# Mutating a nanobody against an archaeal CRM domain protein

The starting design is a 122-residue nanobody that sits across helices and strands of its target, a CRM domain-containing protein from Archaea.

Target: MTEREAKKELLRRAKDIDATVRVGKDGVTESLNNEIVEQLKKKRLIKVKVLNNSDSDTKDVAEQITTATGSVAVDVRGGVILLADKRTWDSMCQKKFD

Starting design: EVQLVESGGGLVQPGGSLTLSCAASGSTSSFDVMAWYRQAPGKKRELVAGISRSGTPFYMDSVKGRFTISRDNAKNSVYLQMNSLRAEDTAVYYCAAGRFRPGVPYGYMDYWGQGTLVTVSS

Structure prediction before any mutation:
Amino acid sequence: MTEREAKKELLRRAKDIDATVRVGKDGVTESLNNEIVEQLKKKRLIKVKVLNNSDSDTKDVAEQITTATGSVAVDVRGGVILLADKRTWDSMCQKKFD
Amino acid sequence: EVQLVESGGGLVQPGGSLTLSCAASGSTSSFDVMAWYRQAPGKKRELVAGISRSGTPFYMDSVKGRFTISRDNAKNSVYLQMNSLRAEDTAVYYCAAGRFRPGVPYGYMDYWGQGTLVTVSS
């Protein structure tokens, strides 16, 4: 499917997902990124909540996480980041794997 | 086509310093994220440091306080100042850059350099 169609499908699936990772005043740490990698191995699609007490902008948090973990930020809004496993995203979009 | 070209790698003694540079050619706009990754033989490629368009840096724990990432948006360049080098910093270092477009999913660096070797050895 197209990237637009894949995003719509993942947003539809995300309606039933609660955030399982939270970013607070400590920001994006190596421990946090390791937890994200482990959850994506199991769940393929997760939500990360950037808490109101965080000094970090939600967009910056998403950039740090995806840069470190290689995951895909499908949607960034309202202090919530929808992350997908990269292989899952590439397969939905029919992209060639690296 | 965008191309990233790394320079500054080489052989250095433990405790020494190196500055890595990376310039992007073929692009007229800056990137949302520029970063350095490294890969030692037999290990997975890992993030070393990244920096946002606004200049906000982030580092892996093992290099904090020793490495400093910076960027020059006008030159589409990113730099890694490496101090207090250790044998375990020996790796091929890769420059990478990514663009973020509103409403488009992102999550992998769009462009990668070919790498520059850093060897820390007595």

The binder's Y37, L47 and F58 gather around target T67, while its V33 rests on target E63. In CDR3, P105 lies against target K7, V74 and W89, and Y106 pairs backbones with target A73. Numbering runs sequentially along each chain, not by an antibody scheme.

All structures and binding outcomes here are computed, not measured. Each round mutates the parent, the best design so far.

1. Following Y106V+G107E, how does the binder compare with its parent? Result: it is predicted to bind worse. Valine keeps the backbone bond to target A73 but loses the ring's packing on A62 and E63. Glutamate forms a salt bridge with target K95, but nearby E3 and D90 may repel it.

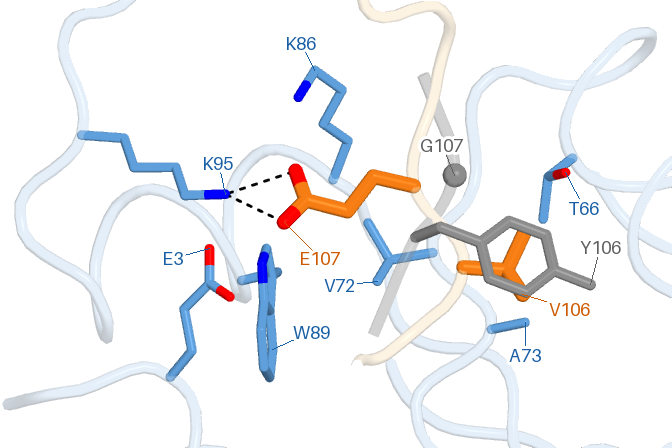
Y106V+G107E near target E3, A73 and K95, with old side chains gray, new ones orange and target residues blue. Each close-up shows one of several predicted models, with close polar atoms joined by dashes; the discussion ignores those that don't recur across predictions.

2. What is the expected effect of P105L+Y108H? Result: it is expected to diminish binding. Leucine leaves proline's site for target K59 and A73, taking over the backbone bond from binder Y106. Histidine only grazes target K86 and lacks tyrosine's hydrogen bond to K95.

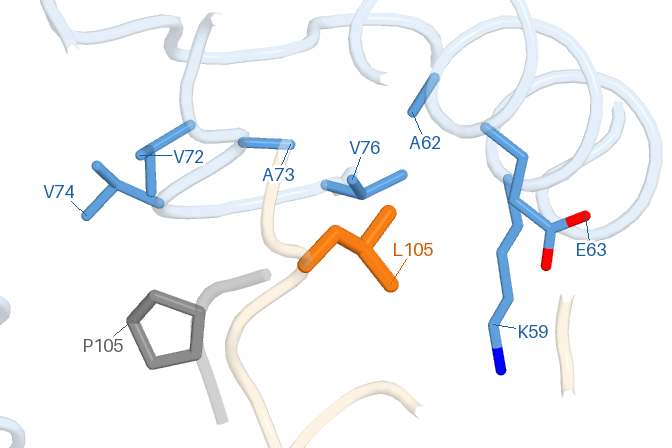
P105L beside target K59, A73 and V74.

3. Could S52T+P105I give a tighter hold? Result: yes, the predicted hold is tighter, and this becomes the parent. The pose shifts, and binder T52, S54 and T56 all hydrogen-bond to target D60. Isoleucine lies against target K59, E63 and T66 and pairs backbones with A73. Hydroxyls suit an aspartate, but either mutation could drive the gain.

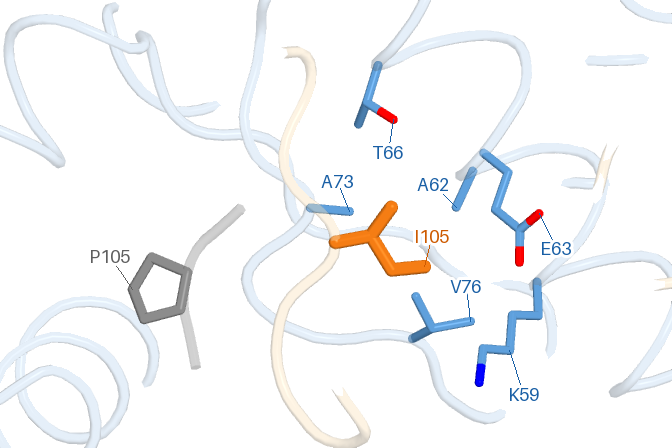
P105I near target K59, E63, T66 and A73, with the old binder laid onto the new pose.

4. Does binding rise after T52Y+M109Y? Result: no, predicted binding falls sharply. In the parent, threonine bonds to target D60 and methionine rests on target T67. Tyrosines may be too bulky here, but the variant cannot be placed reliably, so its contacts offer no explanation.

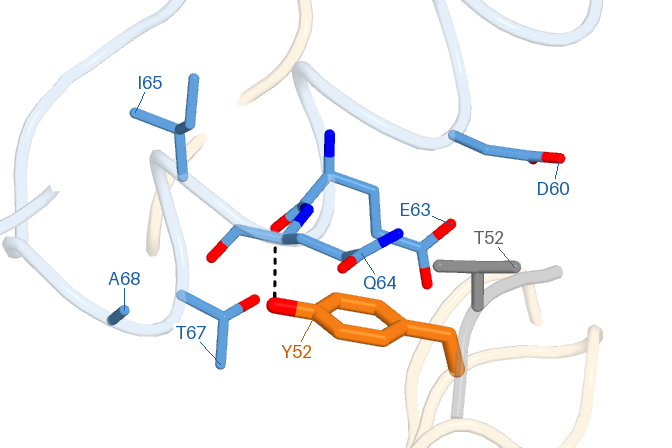
T52Y near target D60, E63 and Q64.

5. How does binding shift, if at all, with I105Y+M109S? Result: predicted binding hardly shifts, and the parent stays. Tyrosine keeps the backbone bond to target A73 and trades packing on E63 and T66 for A73 and V76. Serine gives up target T67, which binder V33 now touches, perhaps compensating.

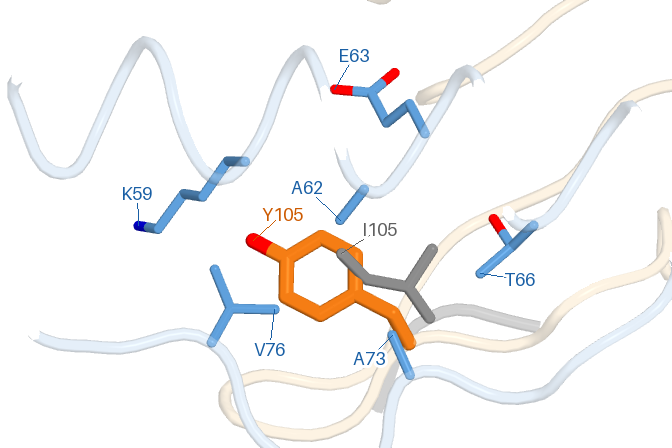
I105Y among target K59, A73 and V76.

6. Does F100L+Y106W cost any binding? Result: no, predicted binding holds, though neither mutation is kept. Binder position 100 has little contact to lose. Tryptophan drops tyrosine's hydrogen bonds but still covers target V72 and W89, suggesting that aromatic packing matters more than the hydroxyl.

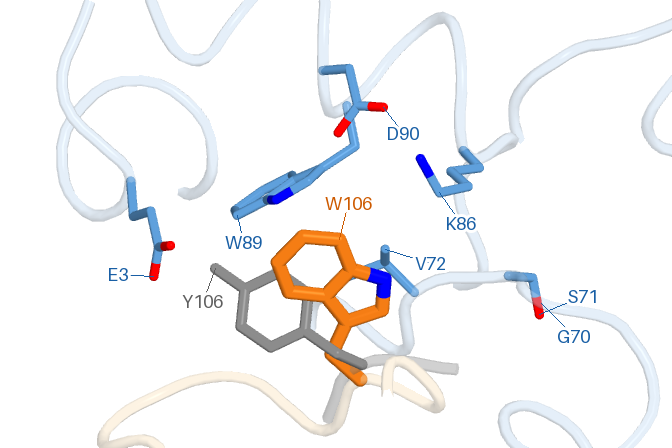
Y106W beside target V72, K86 and W89.

7. How does T52S+Y108H compare with the parent? Result: it binds worse in the prediction. Serine retains a hydroxyl yet loses the bond to target D60, so threonine's methyl may help hold that group in place. Histidine also loses contact with target K86, leaving the blame uncertain.

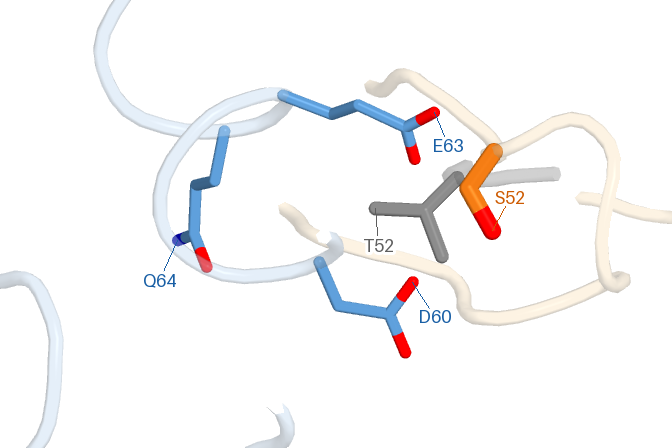
T52S facing target D60, E63 and Q64.

8. What should we expect from P102D+I105P? Result: essentially no effect on predicted binding, so the parent stands. Neither residue at 102 makes a lasting contact. Proline at 105 leaves the target helix for V72, V74 and W89, while binder Y106 recovers the backbone bond to target A73, possibly an even trade.

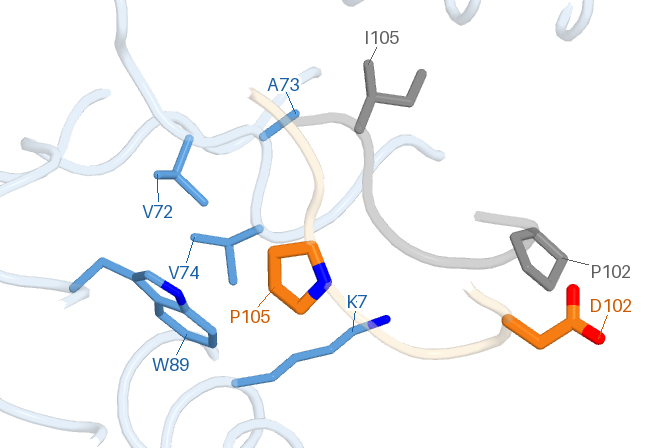
P102D+I105P near target V72, V74 and W89, with the old binder overlaid on the new pose.

9. Could T56K+R101K tighten the hold? Result: no, the modelled hold stays similar, and the parent is unchanged. Binder K56 touches target D60 without threonine's hydrogen bond, while K101 turns a glancing contact with target E3 into a salt bridge. The loss and gain may cancel.

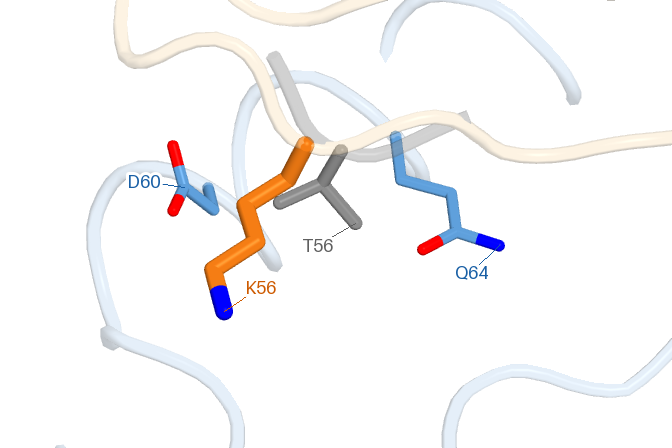
T56K beside target D60 and Q64.

10. Does binding rise after V104I+Y108H? Result: yes, predicted binding rises, and both mutations carry forward. Valine touches only target W89, whereas the larger isoleucine also reaches K7 and V74. Histidine rests on target K86 as tyrosine does. Fuller packing at 104 is the likelier cause, though it is not tested alone.

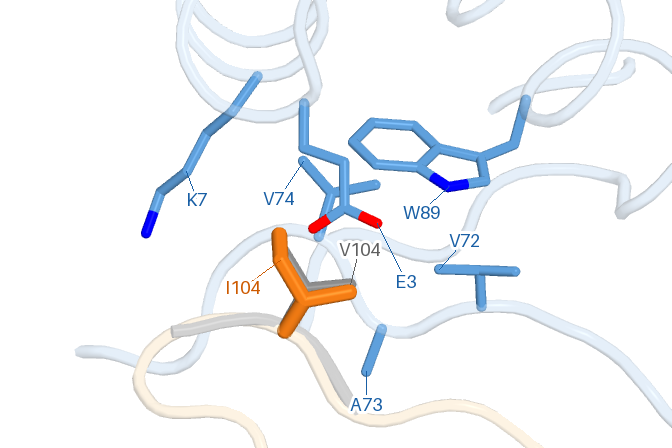
V104I among target K7, V74 and W89.

11. Which way, if any, does R101S+I105P move binding? Result: downward, in the prediction. Serine forfeits arginine's salt bridge to target E3. Proline, which has no backbone NH to donate, loses the bond to target A73 and moves onto V74 and W89, while binder I104 loses its own contact with that tryptophan.

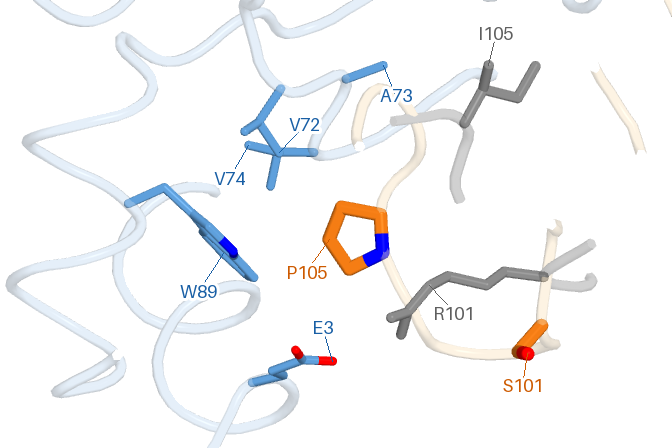
R101S+I105P near target E3, A73 and W89, with the old binder laid onto the new pose.

12. Does G103W+G107H cost us anything? Result: yes, much predicted binding is lost. Position 103 gains a backbone bond to target K7, and histidine adds contacts with target T66, G70 and K86. However, a side-chain bond replaces glycine's backbone pairing with target S71, and binder I104 and I105 lose some packing, suggesting a less well seated loop.

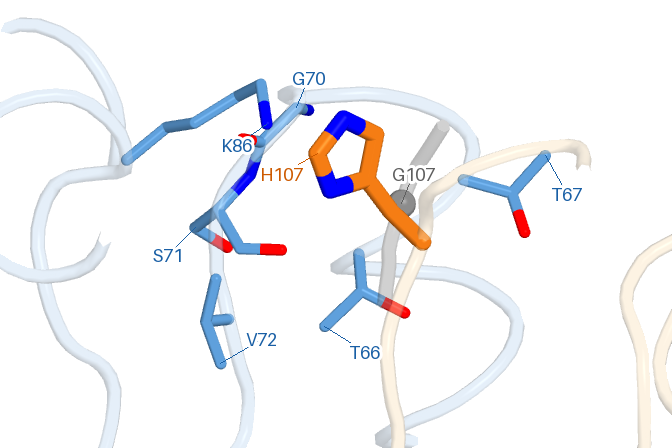
G107H near target T66, G70, S71 and K86.

13. Following I104V+I105P, how does the binder compare? Result: it is predicted to bind worse than the parent. Valine withdraws from target K7, V74 and W89, and proline takes that patch, abandoning target E63 and T66. The two isoleucines apparently do better by covering both surfaces at once.

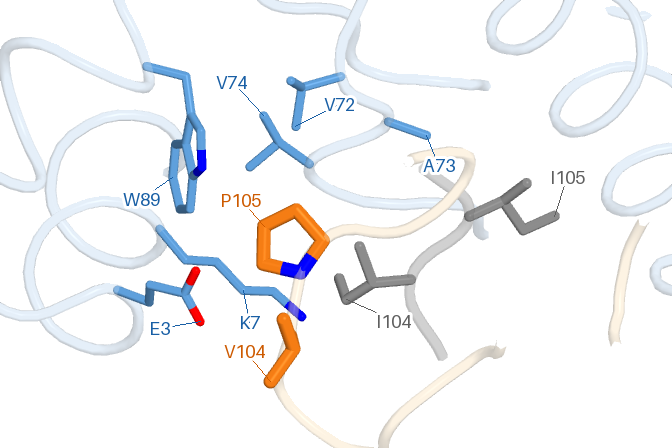
I104V+I105P near target K7, V74 and W89, with the old binder overlaid on the new pose.

14. What is the expected effect of T52K+M109N? Result: it is expected to diminish binding greatly. Lysine makes a salt bridge with target D60, but the hydrogen bonds from binder T52, S54 and T56 disappear. Asparagine loses methionine's contact with target T67. A charge pair seems a poor substitute for the hydroxyl cluster.

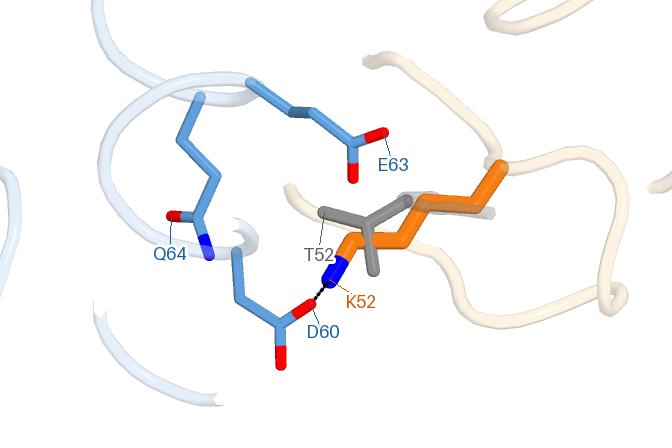
T52K facing target D60, E63 and Q64.

15. Could F100H+P102D give a tighter hold? Result: yes, the computed hold tightens, making this the new parent. Two positions without steady contacts now engage. Histidine lies against target E63 and hydrogen-bonds to it, which a phenylalanine ring cannot do. Aspartate forms a salt bridge with target R4 and a backbone bond to K7, despite the like charge of nearby E3.

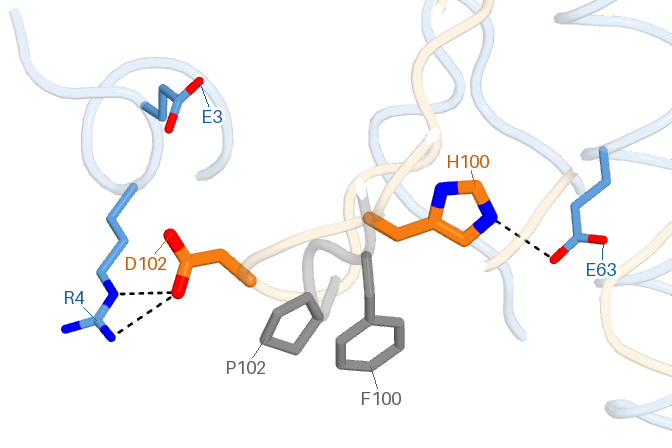
F100H+P102D with target E3, R4 and E63.

16. Does binding rise with V33A+G107N? Result: no, it is predicted to fall steeply. Alanine swaps valine's packing on target E63 for a backbone bond. Asparagine loses glycine's pairing with target S71, and binder H100 lets go of target E63. A side chain at 107 may disturb the wider loop.

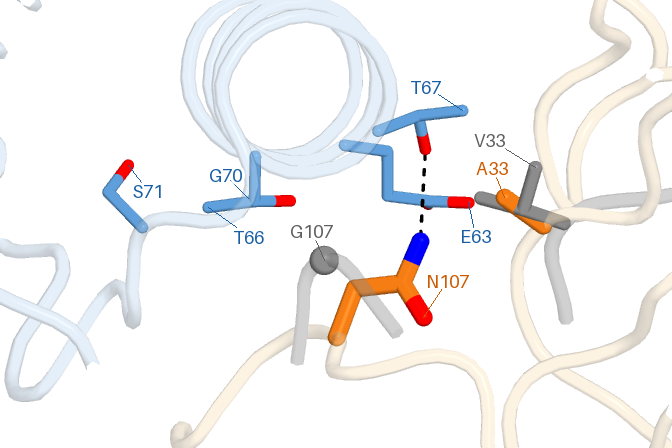
V33A+G107N near target E63, T66 and S71.

17. How does binding shift, if at all, with Y106L+G107R? Result: predicted binding shifts far downward. Leucine loses tyrosine's packing on target V72 and W89 and its hydrogen bond to E3. Arginine merely brushes the surface, and the backbone pairing with target S71 is gone.

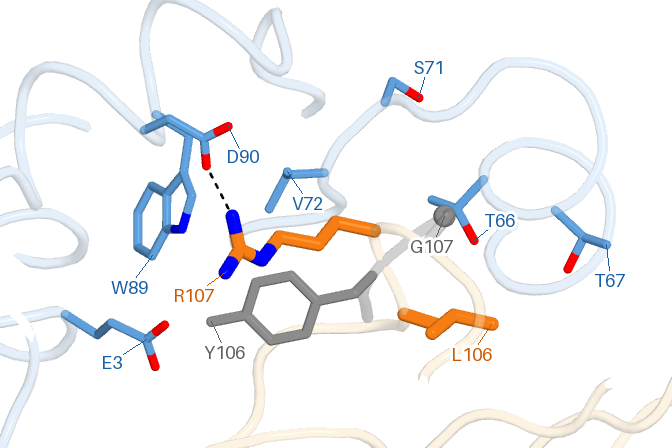
Y106L+G107R near target E3, S71, V72 and W89.

18. Does I105M+G107K cost any binding? Result: yes, the predicted loss is large. Methionine keeps the backbone bond to target A73 but leaves E63 and T66. Lysine gives up the pairing with target S71 and lies on T67, which binder M109 no longer touches. Losing glycine is again a plausible cause.

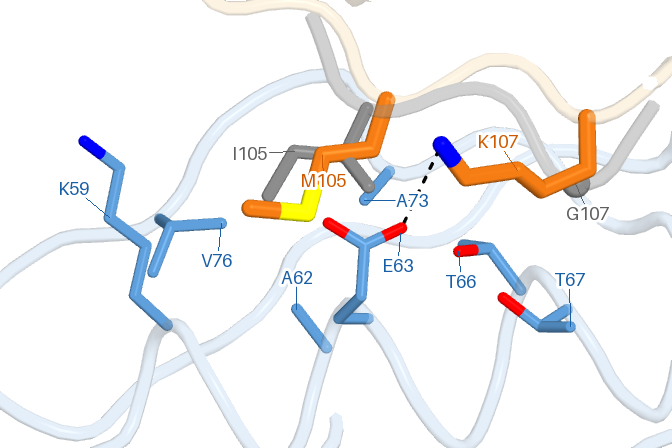
I105M+G107K among target K59, A62, T67 and A73.

19. How does T56H+F58H compare with the parent? Result: its modelled binding is worse. Binder H56 touches target D60 but lacks threonine's hydrogen bond, and H58 keeps target Q64 while losing T67. Either loss could loosen the fit along this helix.

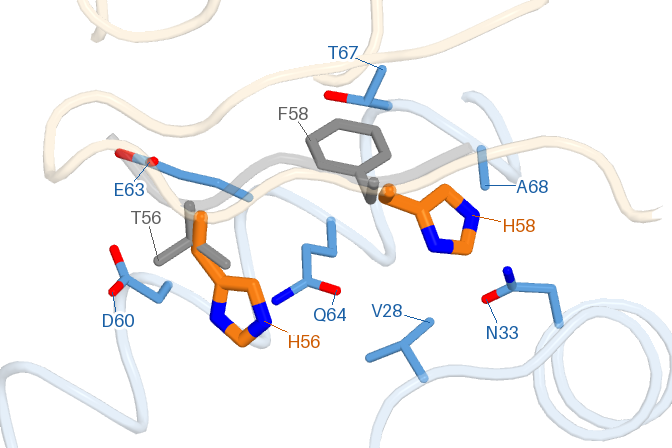
T56H+F58H beside target D60, Q64 and T67.

The best design comes from round 15 and carries S52T+F100H+P102D+V104I+P105I+Y108H. It is predicted to bind far better than the start, with a confidently modelled interface.

Final design: EVQLVESGGGLVQPGGSLTLSCAASGSTSSFDVMAWYRQAPGKKRELVAGITRSGTPFYMDSVKGRFTISRDNAKNSVYLQMNSLRAEDTAVYYCAAGRHRDGIIYGHMDYWGQGTLVTVSS

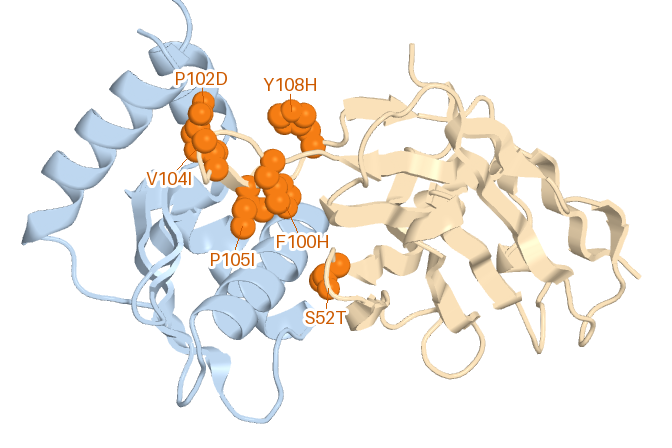
The final complex, with the target pale blue, the binder pale orange and side chains that differ from the start as orange spheres.

So what does this target want? Along its helix, the predictions favor small hydroxyl side chains at binder positions 52, 54 and 56 around target D60, with threonine at 52. Hydrophobic binder residues L47, F58 and M109 cover target T67.

In CDR3, they favor isoleucines at 104 and 105, an aromatic at 106 against target V72 and W89, and glycine at 107, with the loop's backbone pairing to target A73 and S71. Binder H100, R101 and D102 supply polar partners for target E63, E3 and R4, respectively.

The predictions argue against bulky residues at 52, proline at 105 once 104 is isoleucine, and above all any side chain at 107, where every variant tried fares worse. Because the mutations all come in pairs, each of these single-position preferences remains an inference.